# Reshaping a Nanobody Surface Against an Omp19-Domain Protein

The target is the alkaline proteinase inhibitor/outer membrane lipoprotein Omp19 domain-containing protein from Hyphomicrobiales.

Target sequence: MSVARLLRTCFIQAPLIPFAMLAALSAEPAGADEPLAKVIADGKPWEMFVVKRRASNILVFRPDGGGTISDGLASIHPTWRAVPGGICVRPKPGDAERCLDLARTKDGIAASQNGRTVWVLKR
Starting nanobody, numbered straight along the chain: QVQLQESGGGLVQAGGSLRLSCAASGSIGSSFRIGWYRQAPGKQRELVAHSVGNGTPRYADSVKGRFTISRDNAKNTVYLQMNSLKPEDTAVYYCNAIRANAGTGVTTYWGQGTQVTVSS

A model of the two together, with the target as the first chain:
Amino acid sequence: MSVARLLRTCFIQAPLIPFAMLAALSAEPAGADEPLAKVIADGKPWEMFVVKRRASNILVFRPDGGGTISDGLASIHPTWRAVPGGICVRPKPGDAERCLDLARTKDGIAASQNGRTVWVLKR
Amino acid sequence: QVQLQESGGGLVQAGGSLRLSCAASGSIGSSFRIGWYRQAPGKQRELVAHSVGNGTPRYADSVKGRFTISRDNAKNTVYLQMNSLKPEDTAVYYCNAIRANAGTGVTTYWGQGTQVTVSS
């Protein structure tokens, strides 16, 4: 999973805070509606349908950046962080982050990588 | 605490049918993930069928079209209807339920298992 495509460039010296000459960087672009990552991470359960496996786990992400994912046989305790338009998840300590774009659908929240849906979160 | 107890297993000829039941000692609610797993001798336990609440049931490819999971919330009971049984369906079948708890993560419940043996 490449982290590089997860960074959304913030732009601008926001139009325009005329006063802050030394703060050249601007506010970032839109696309982070009250981020779906934070909608997901409310400490309550989601059905996590894993498209490739055609099976659902239970996912709980918490506001503190922790979580639990369980498939009934085992549980893991990932960490997560919000990024513009998405979420990055580290399944276990030492694992690489997996970063996914998030979008609402009529069935829930779709999480996608490279334009392909990998999870659908349903409630 | 929820306790799960399976029943309905037994010996059946290939092509036959069985219905497994999983009685829960407490409300299993619509927010539970319920599932059936099976384990044949010398193999890992595998997911056979599951659903979350009233959502769409999901099935392993090896049983799709032959098995149906359902639940009766009034009886706190989960069912697995197994049709067109094959010898390779021979296994101990386990009922499983996962409940998410606010602030504590998830709690997983297992039944004791019921043997299904399909003779050729």

All structures and binding outcomes described here were computed by models; none was measured in a laboratory.

## H50N and T108Y

H50N and T108Y together were predicted to be unfavorable for binding, so the starting design remained the baseline. In the baseline, H50 in CDR2 packed against target A55 and S56 and hydrogen-bonded to the backbone of S56, while T108 in CDR3 lay against target G72. The mutant's placement was too uncertain to compare contacts. The much larger Y108 may have been hard to fit, but the two edits were not separated.

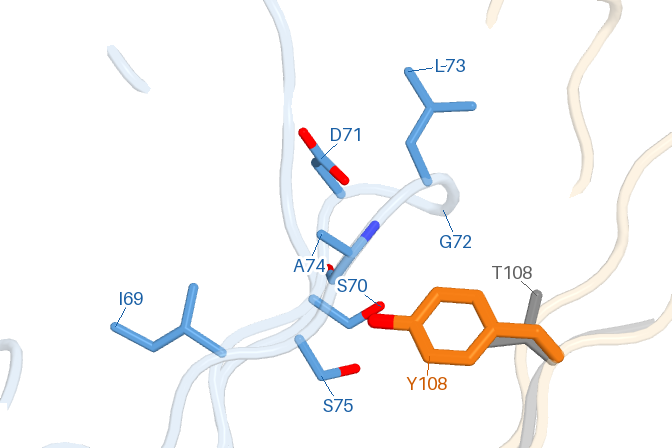
T108Y, laid onto the earlier design's pose, with target residues I69 to S75; the old side chain is gray, the new one orange and the target blue. These views use one predicted model apiece and draw its polar contacts as dashes; the text goes by what most predictions agree on, which may be fewer bonds.

## F32A

The F32A mutant probably bound far more strongly, and it became the baseline. Position 32, in CDR1, had no lasting target contact either before or after the edit. The changes appeared nearby: R33 now packed against target N57, I98 against target D71, and the backbone of T104 hydrogen-bonded to target R62. Removing a bulky aromatic ring that made no contact of its own may have let its neighbors settle closer.

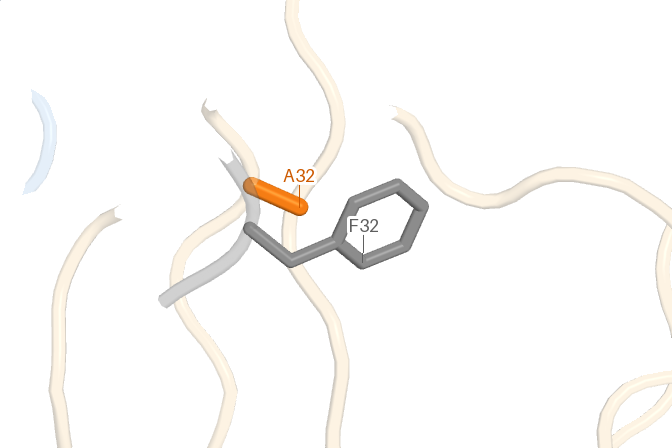
F32A, with no target residue close enough to be drawn.

## V106F and T108S

When V106F and T108S were introduced into the baseline, predicted binding to the target declined, and the baseline stayed as it was. Both positions are in CDR3. V106 had touched target T68; F106 reached I58, L59, V60 and T68. S108 exchanged T108's packing on target G72 for a hydrogen bond to that residue's backbone. Elsewhere, A100 lost its packing on target P45, and T104 its backbone bond to target R62. Those losses may have outweighed the added aromatic contact.

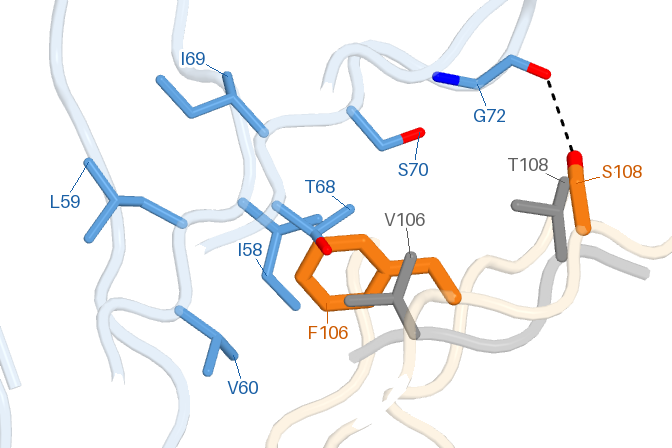
V106F and T108S beside target residues I58, L59, V60, T68, I69, S70 and G72.

## I98E and G105D

The affinity of the mutant carrying I98E and G105D was estimated to be far lower than that of the baseline, which was kept. I98, in CDR3, had packed against target I58, S70, D71 and G72; G105, in the same loop, only grazed V60 and T68. No reliable pose emerged for the mutant. Both edits added negative charge, and at position 98 it would have fallen near target D71, a likely source of repulsion.

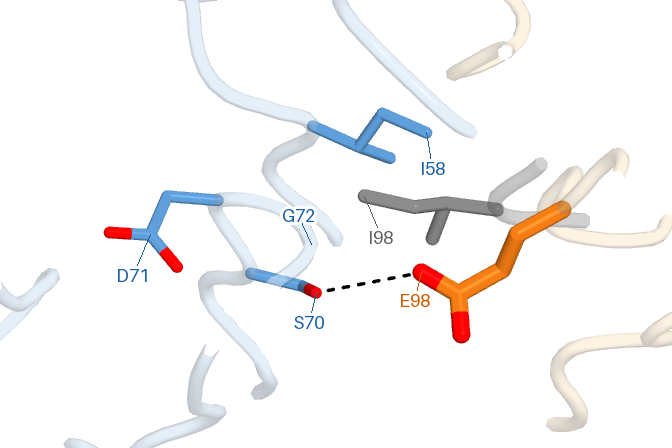
I98E beside target residues I58, S70, D71 and G72.

## V52W and I98H

Incorporating V52W and I98H was predicted to reduce affinity greatly, and the baseline did not change. V52, in CDR2, had packed against target E47 and I58, and I98 had covered I58 from CDR3. The model could not place the mutant dependably. One edit added a large aromatic ring and the other swapped a greasy side chain for a polar one; either could have disturbed the shared contact with I58.

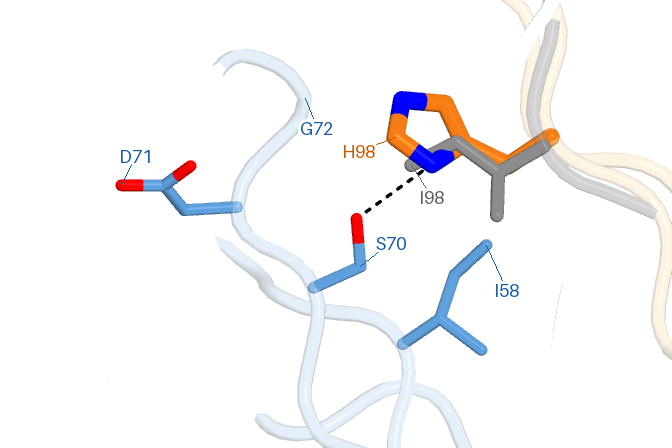
I98H beside target residues I58, S70, D71 and G72.

## T104R and T108N

Bottom line on T104R and T108N: improved predicted binding, and a new baseline. Both edits were in CDR3. At position 104, a backbone hydrogen bond to target R62 gave way to an arginine close to that like-charged residue, which is not an obvious gain. N108 kept the packing on target G72 and added a hydrogen bond to S70. That new polar contact may have helped, though the pair was never split.

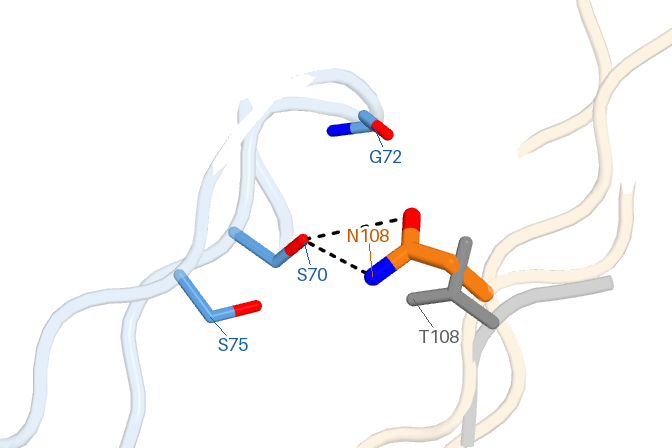
T108N beside target residues S70, G72 and S75.

## H50Y

H50Y was predicted to be strongly unfavorable for binding, so the baseline held. On paper, little was lost at this CDR2 position: Y50 still packed against target A55 and S56, still bonded to the backbone of S56, and gained a further hydrogen bond to S56. The contacts therefore do not explain the result. The larger side chain may have carried a cost that they do not show.

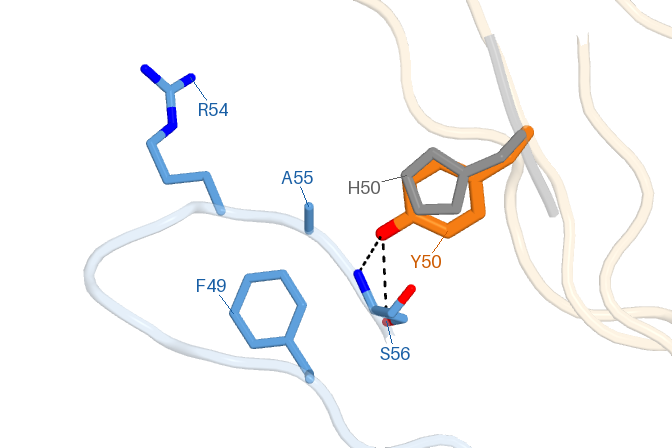
H50Y beside target residues F49, R54, A55 and S56.

## H50G and V52F

The mutant with H50G and V52F probably bound far less strongly, and the baseline was retained. Both residues are in CDR2, where H50 had contacted target A55 and S56 and V52 had packed on target E47. No trustworthy pose was available for the mutant. Glycine has no side chain with which to replace histidine's contacts, a plausible contribution to the drop, but the effect of V52F cannot be told apart from it.

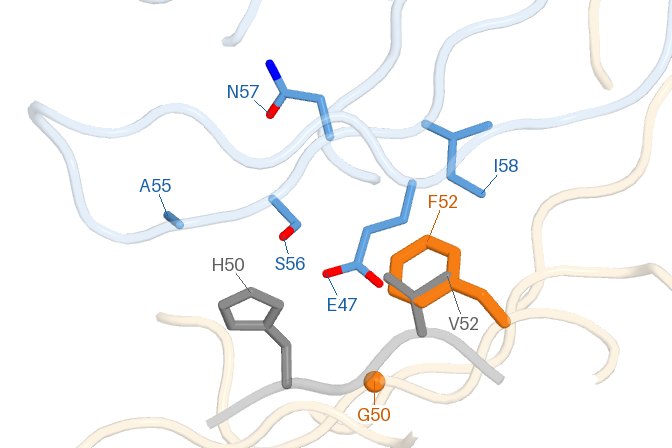
V52F and H50G beside target residues E47, A55, S56, N57 and I58.

## G55K and V106L

When G55K and V106L were introduced into the baseline, predicted binding to the target improved, and the mutant became the new baseline. G55, in CDR2, had made no steady contact; K55 formed a salt bridge with target E47. In CDR3, V106 had touched only T68, whereas L106 also packed against target I58, V60 and I69. V52 regained its contact with I58, and N108 gained a hydrogen bond to S75. Paired opposite charges and a larger greasy contact both offer sensible reasons, with credit undivided.

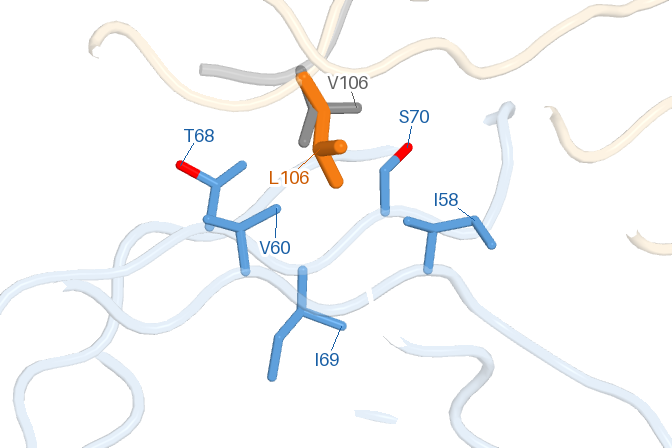
V106L beside target residues I58, V60, T68, I69 and S70.

## V52I and T56S

The affinity of the mutant with V52I and T56S was estimated to be far lower than that of the baseline, which was kept. Both edits were small and both were in CDR2. I52 packed against target E47 and I58 just as V52 had, and position 56 had no steady contact before or after. Nothing in the contacts accounts for so large a predicted loss.

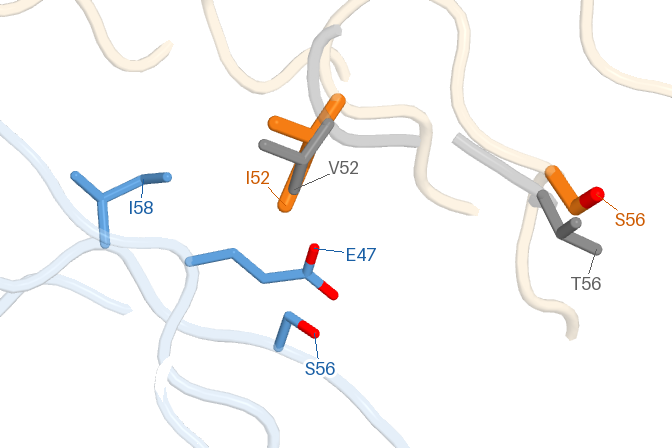
V52I and T56S beside target residues E47, S56 and I58.

## G53L and T56S

Incorporating G53L and T56S was predicted to reduce affinity sharply, and the baseline stayed in place. G53, in CDR2, had touched nothing steadily; L53 packed against target P45, W46 and E47. S56 remained without contact. A32 gained packing on target I58, but H50 lost its contact with A55 and I98 lost D71. The bulk of L53 may have shifted the neighboring contacts at a net cost.

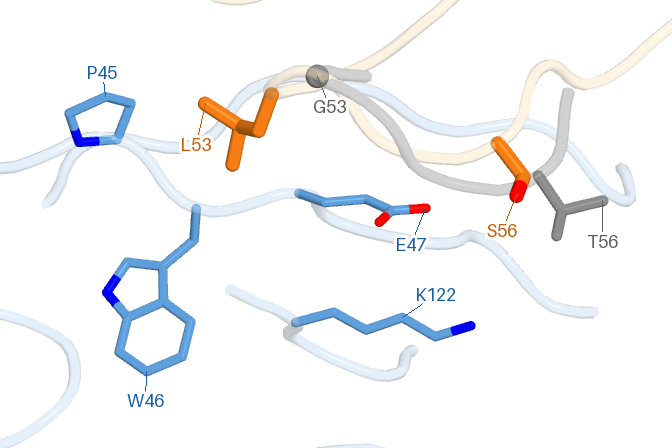
G53L and T56S beside target residues P45, W46, E47 and K122.

## R33Q and G105N

Bottom line on R33Q and G105N: much poorer predicted binding, with the baseline unchanged. R33, in CDR1, had hydrogen-bonded to the backbone of target S56 and packed on I58. G105, in CDR3, only skimmed T68. The mutant had no dependable pose. Glutamine is shorter than arginine and uncharged, so it may not have replaced R33's contacts, though G105N was changed at the same time.

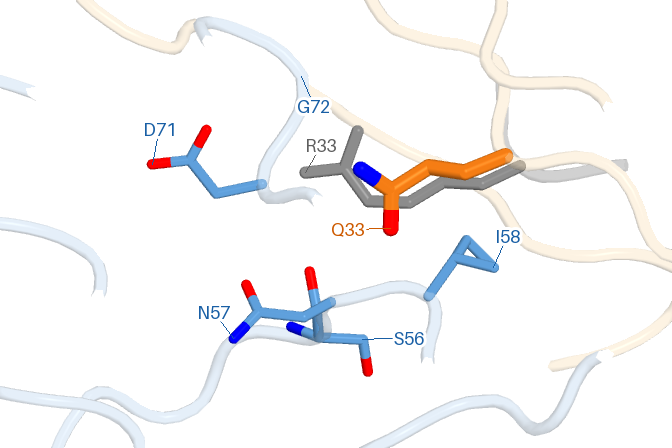
R33Q beside target residues S56, N57, I58, D71 and G72.

## L106N

L106N was predicted to be strongly unfavorable for binding, and the baseline remained. In CDR3, L106 had packed against target I58, V60, T68 and I69. The mutant could not be placed with confidence, but this was a lone edit, so the predicted loss belongs to it. A polar amide is probably a poor substitute for leucine against those greasy residues.

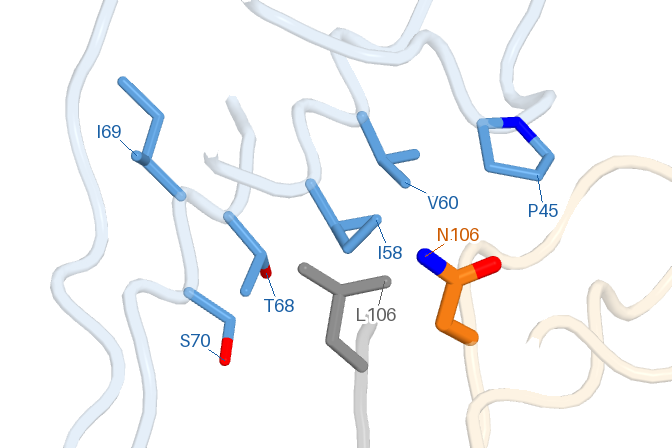
L106N beside target residues P45, I58, V60, T68, I69 and S70.

## K55R and L106N

The mutant with K55R and L106N probably bound far less strongly, so the baseline was kept. In CDR2, R55 preserved the salt bridge to target E47 and added packing on K122 and R123. In CDR3, N106 gave up target I58, V60 and I69, keeping T68 and gaining packing and a hydrogen bond at S70. R45's packing on L73 and N108's bond to S70 also disappeared. Losing the greasy contacts at 106 is the likelier cause, since L106N alone also fared far worse.

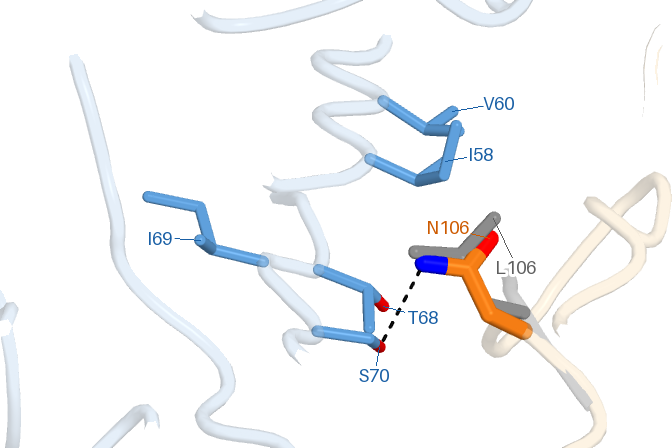
L106N beside target residues I58, V60, T68, I69 and S70.

## A100L and G105N

When A100L and G105N were introduced into the baseline, predicted binding to the target improved, and this mutant became the baseline. Both positions are in CDR3. A100 had packed on target P45; L100 covered V60 as well. N105 made only marginal contact, near T68 and H77. K55 and N96 gained hydrogen bonds to the backbones of target K122 and G72, while R45 lost L73 and I98 lost D71. Leucine's larger greasy surface may have helped.

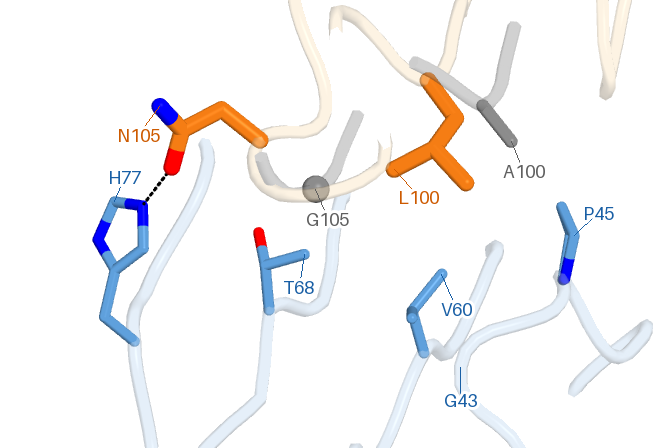
A100L and G105N beside target residues G43, P45, V60, T68 and H77.

## V52A and R104Y

The affinity of the mutant with V52A and R104Y was estimated to be far lower than that of the baseline, which stayed. V52 had packed against target E47 and I58 from CDR2. In CDR3, R104 had formed a salt bridge with target D64, packed on R62 and made a backbone hydrogen bond to it, despite their like charges. The mutant's pose was unreliable. Tyrosine lacks the positive charge needed for that salt bridge, while alanine offers less surface than valine.

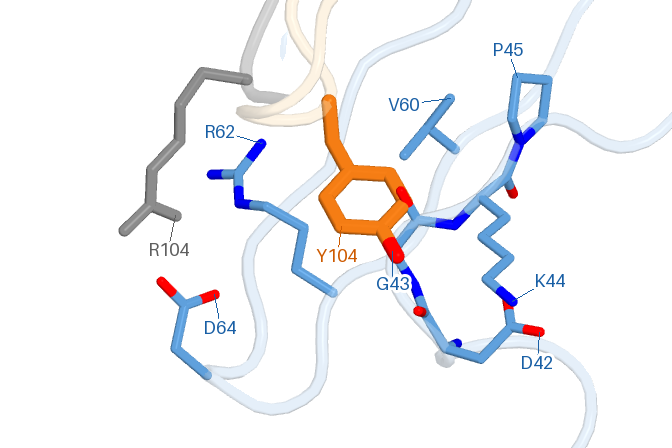
R104Y, laid onto the earlier design's pose, with target residues D42, G43, K44, P45, V60, R62 and D64.

## L106S

Incorporating L106S was predicted to reduce affinity greatly, and the baseline was not replaced. L106 had packed against target I58, V60, T68, I69 and S70, with a backbone hydrogen bond to S75. S106 kept no steady contact. R45, L100 and N108 picked up new contacts, but A32, K55 and N96 each lost one. A small polar side chain probably could not fill leucine's greasy role.

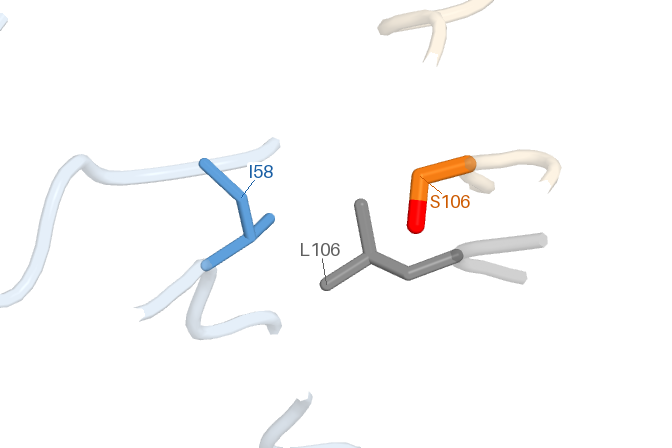
L106S, with the old binder laid onto the new pose, beside target residue I58.

## The resulting design

The best design overall was the A100L and G105N mutant, which also carried F32A, G55K, T104R, V106L and T108N. Its binding was predicted to be far stronger than the starting design's.

Final nanobody: QVQLQESGGGLVQAGGSLRLSCAASGSIGSSARIGWYRQAPGKQRELVAHSVGNKTPRYADSVKGRFTISRDNAKNTVYLQMNSLKPEDTAVYYCNAIRLNAGRNLTNYWGQGTQVTVSS

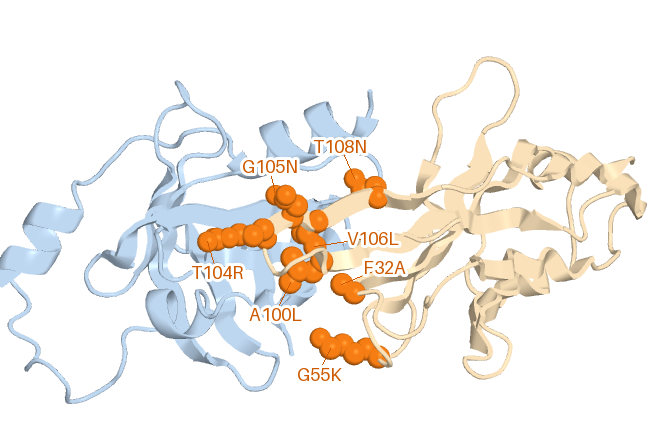
The whole final complex, with the target pale blue, the binder pale orange and the side chains that differ from the start as orange spheres.

## What this target wants from a binder

The predictions favor a greasy CDR3 centered on L106, facing target I58, V60, T68 and I69. Asparagine and serine each failed there as lone edits, and phenylalanine, tested with T108S, did not help. L100 appears to extend this patch over P45 and V60, and I98 should probably stay greasy: glutamate and histidine both accompanied large losses, though always with a second edit.

Around that patch, the predictions favor matched polarity and charge. N108 suits S70 and S75, K55 pairs with target E47, and R104 pairs with D64. Each arrived alongside another edit, so its separate value is unproven. R33 and H50 are best left alone, as no replacement tried at either was favored.

In CDR2, V52 looks finely tuned, since larger and smaller greasy replacements all coincided with large predicted losses, though never alone. At position 32, small is better: F32A, tested by itself, brought a large predicted gain. The main things to avoid are polar side chains at 106, negative charge near D71, and the assumption that more contacts mean tighter binding; F106, Y50 and L53 all gained contacts in mutants that were predicted to bind less well.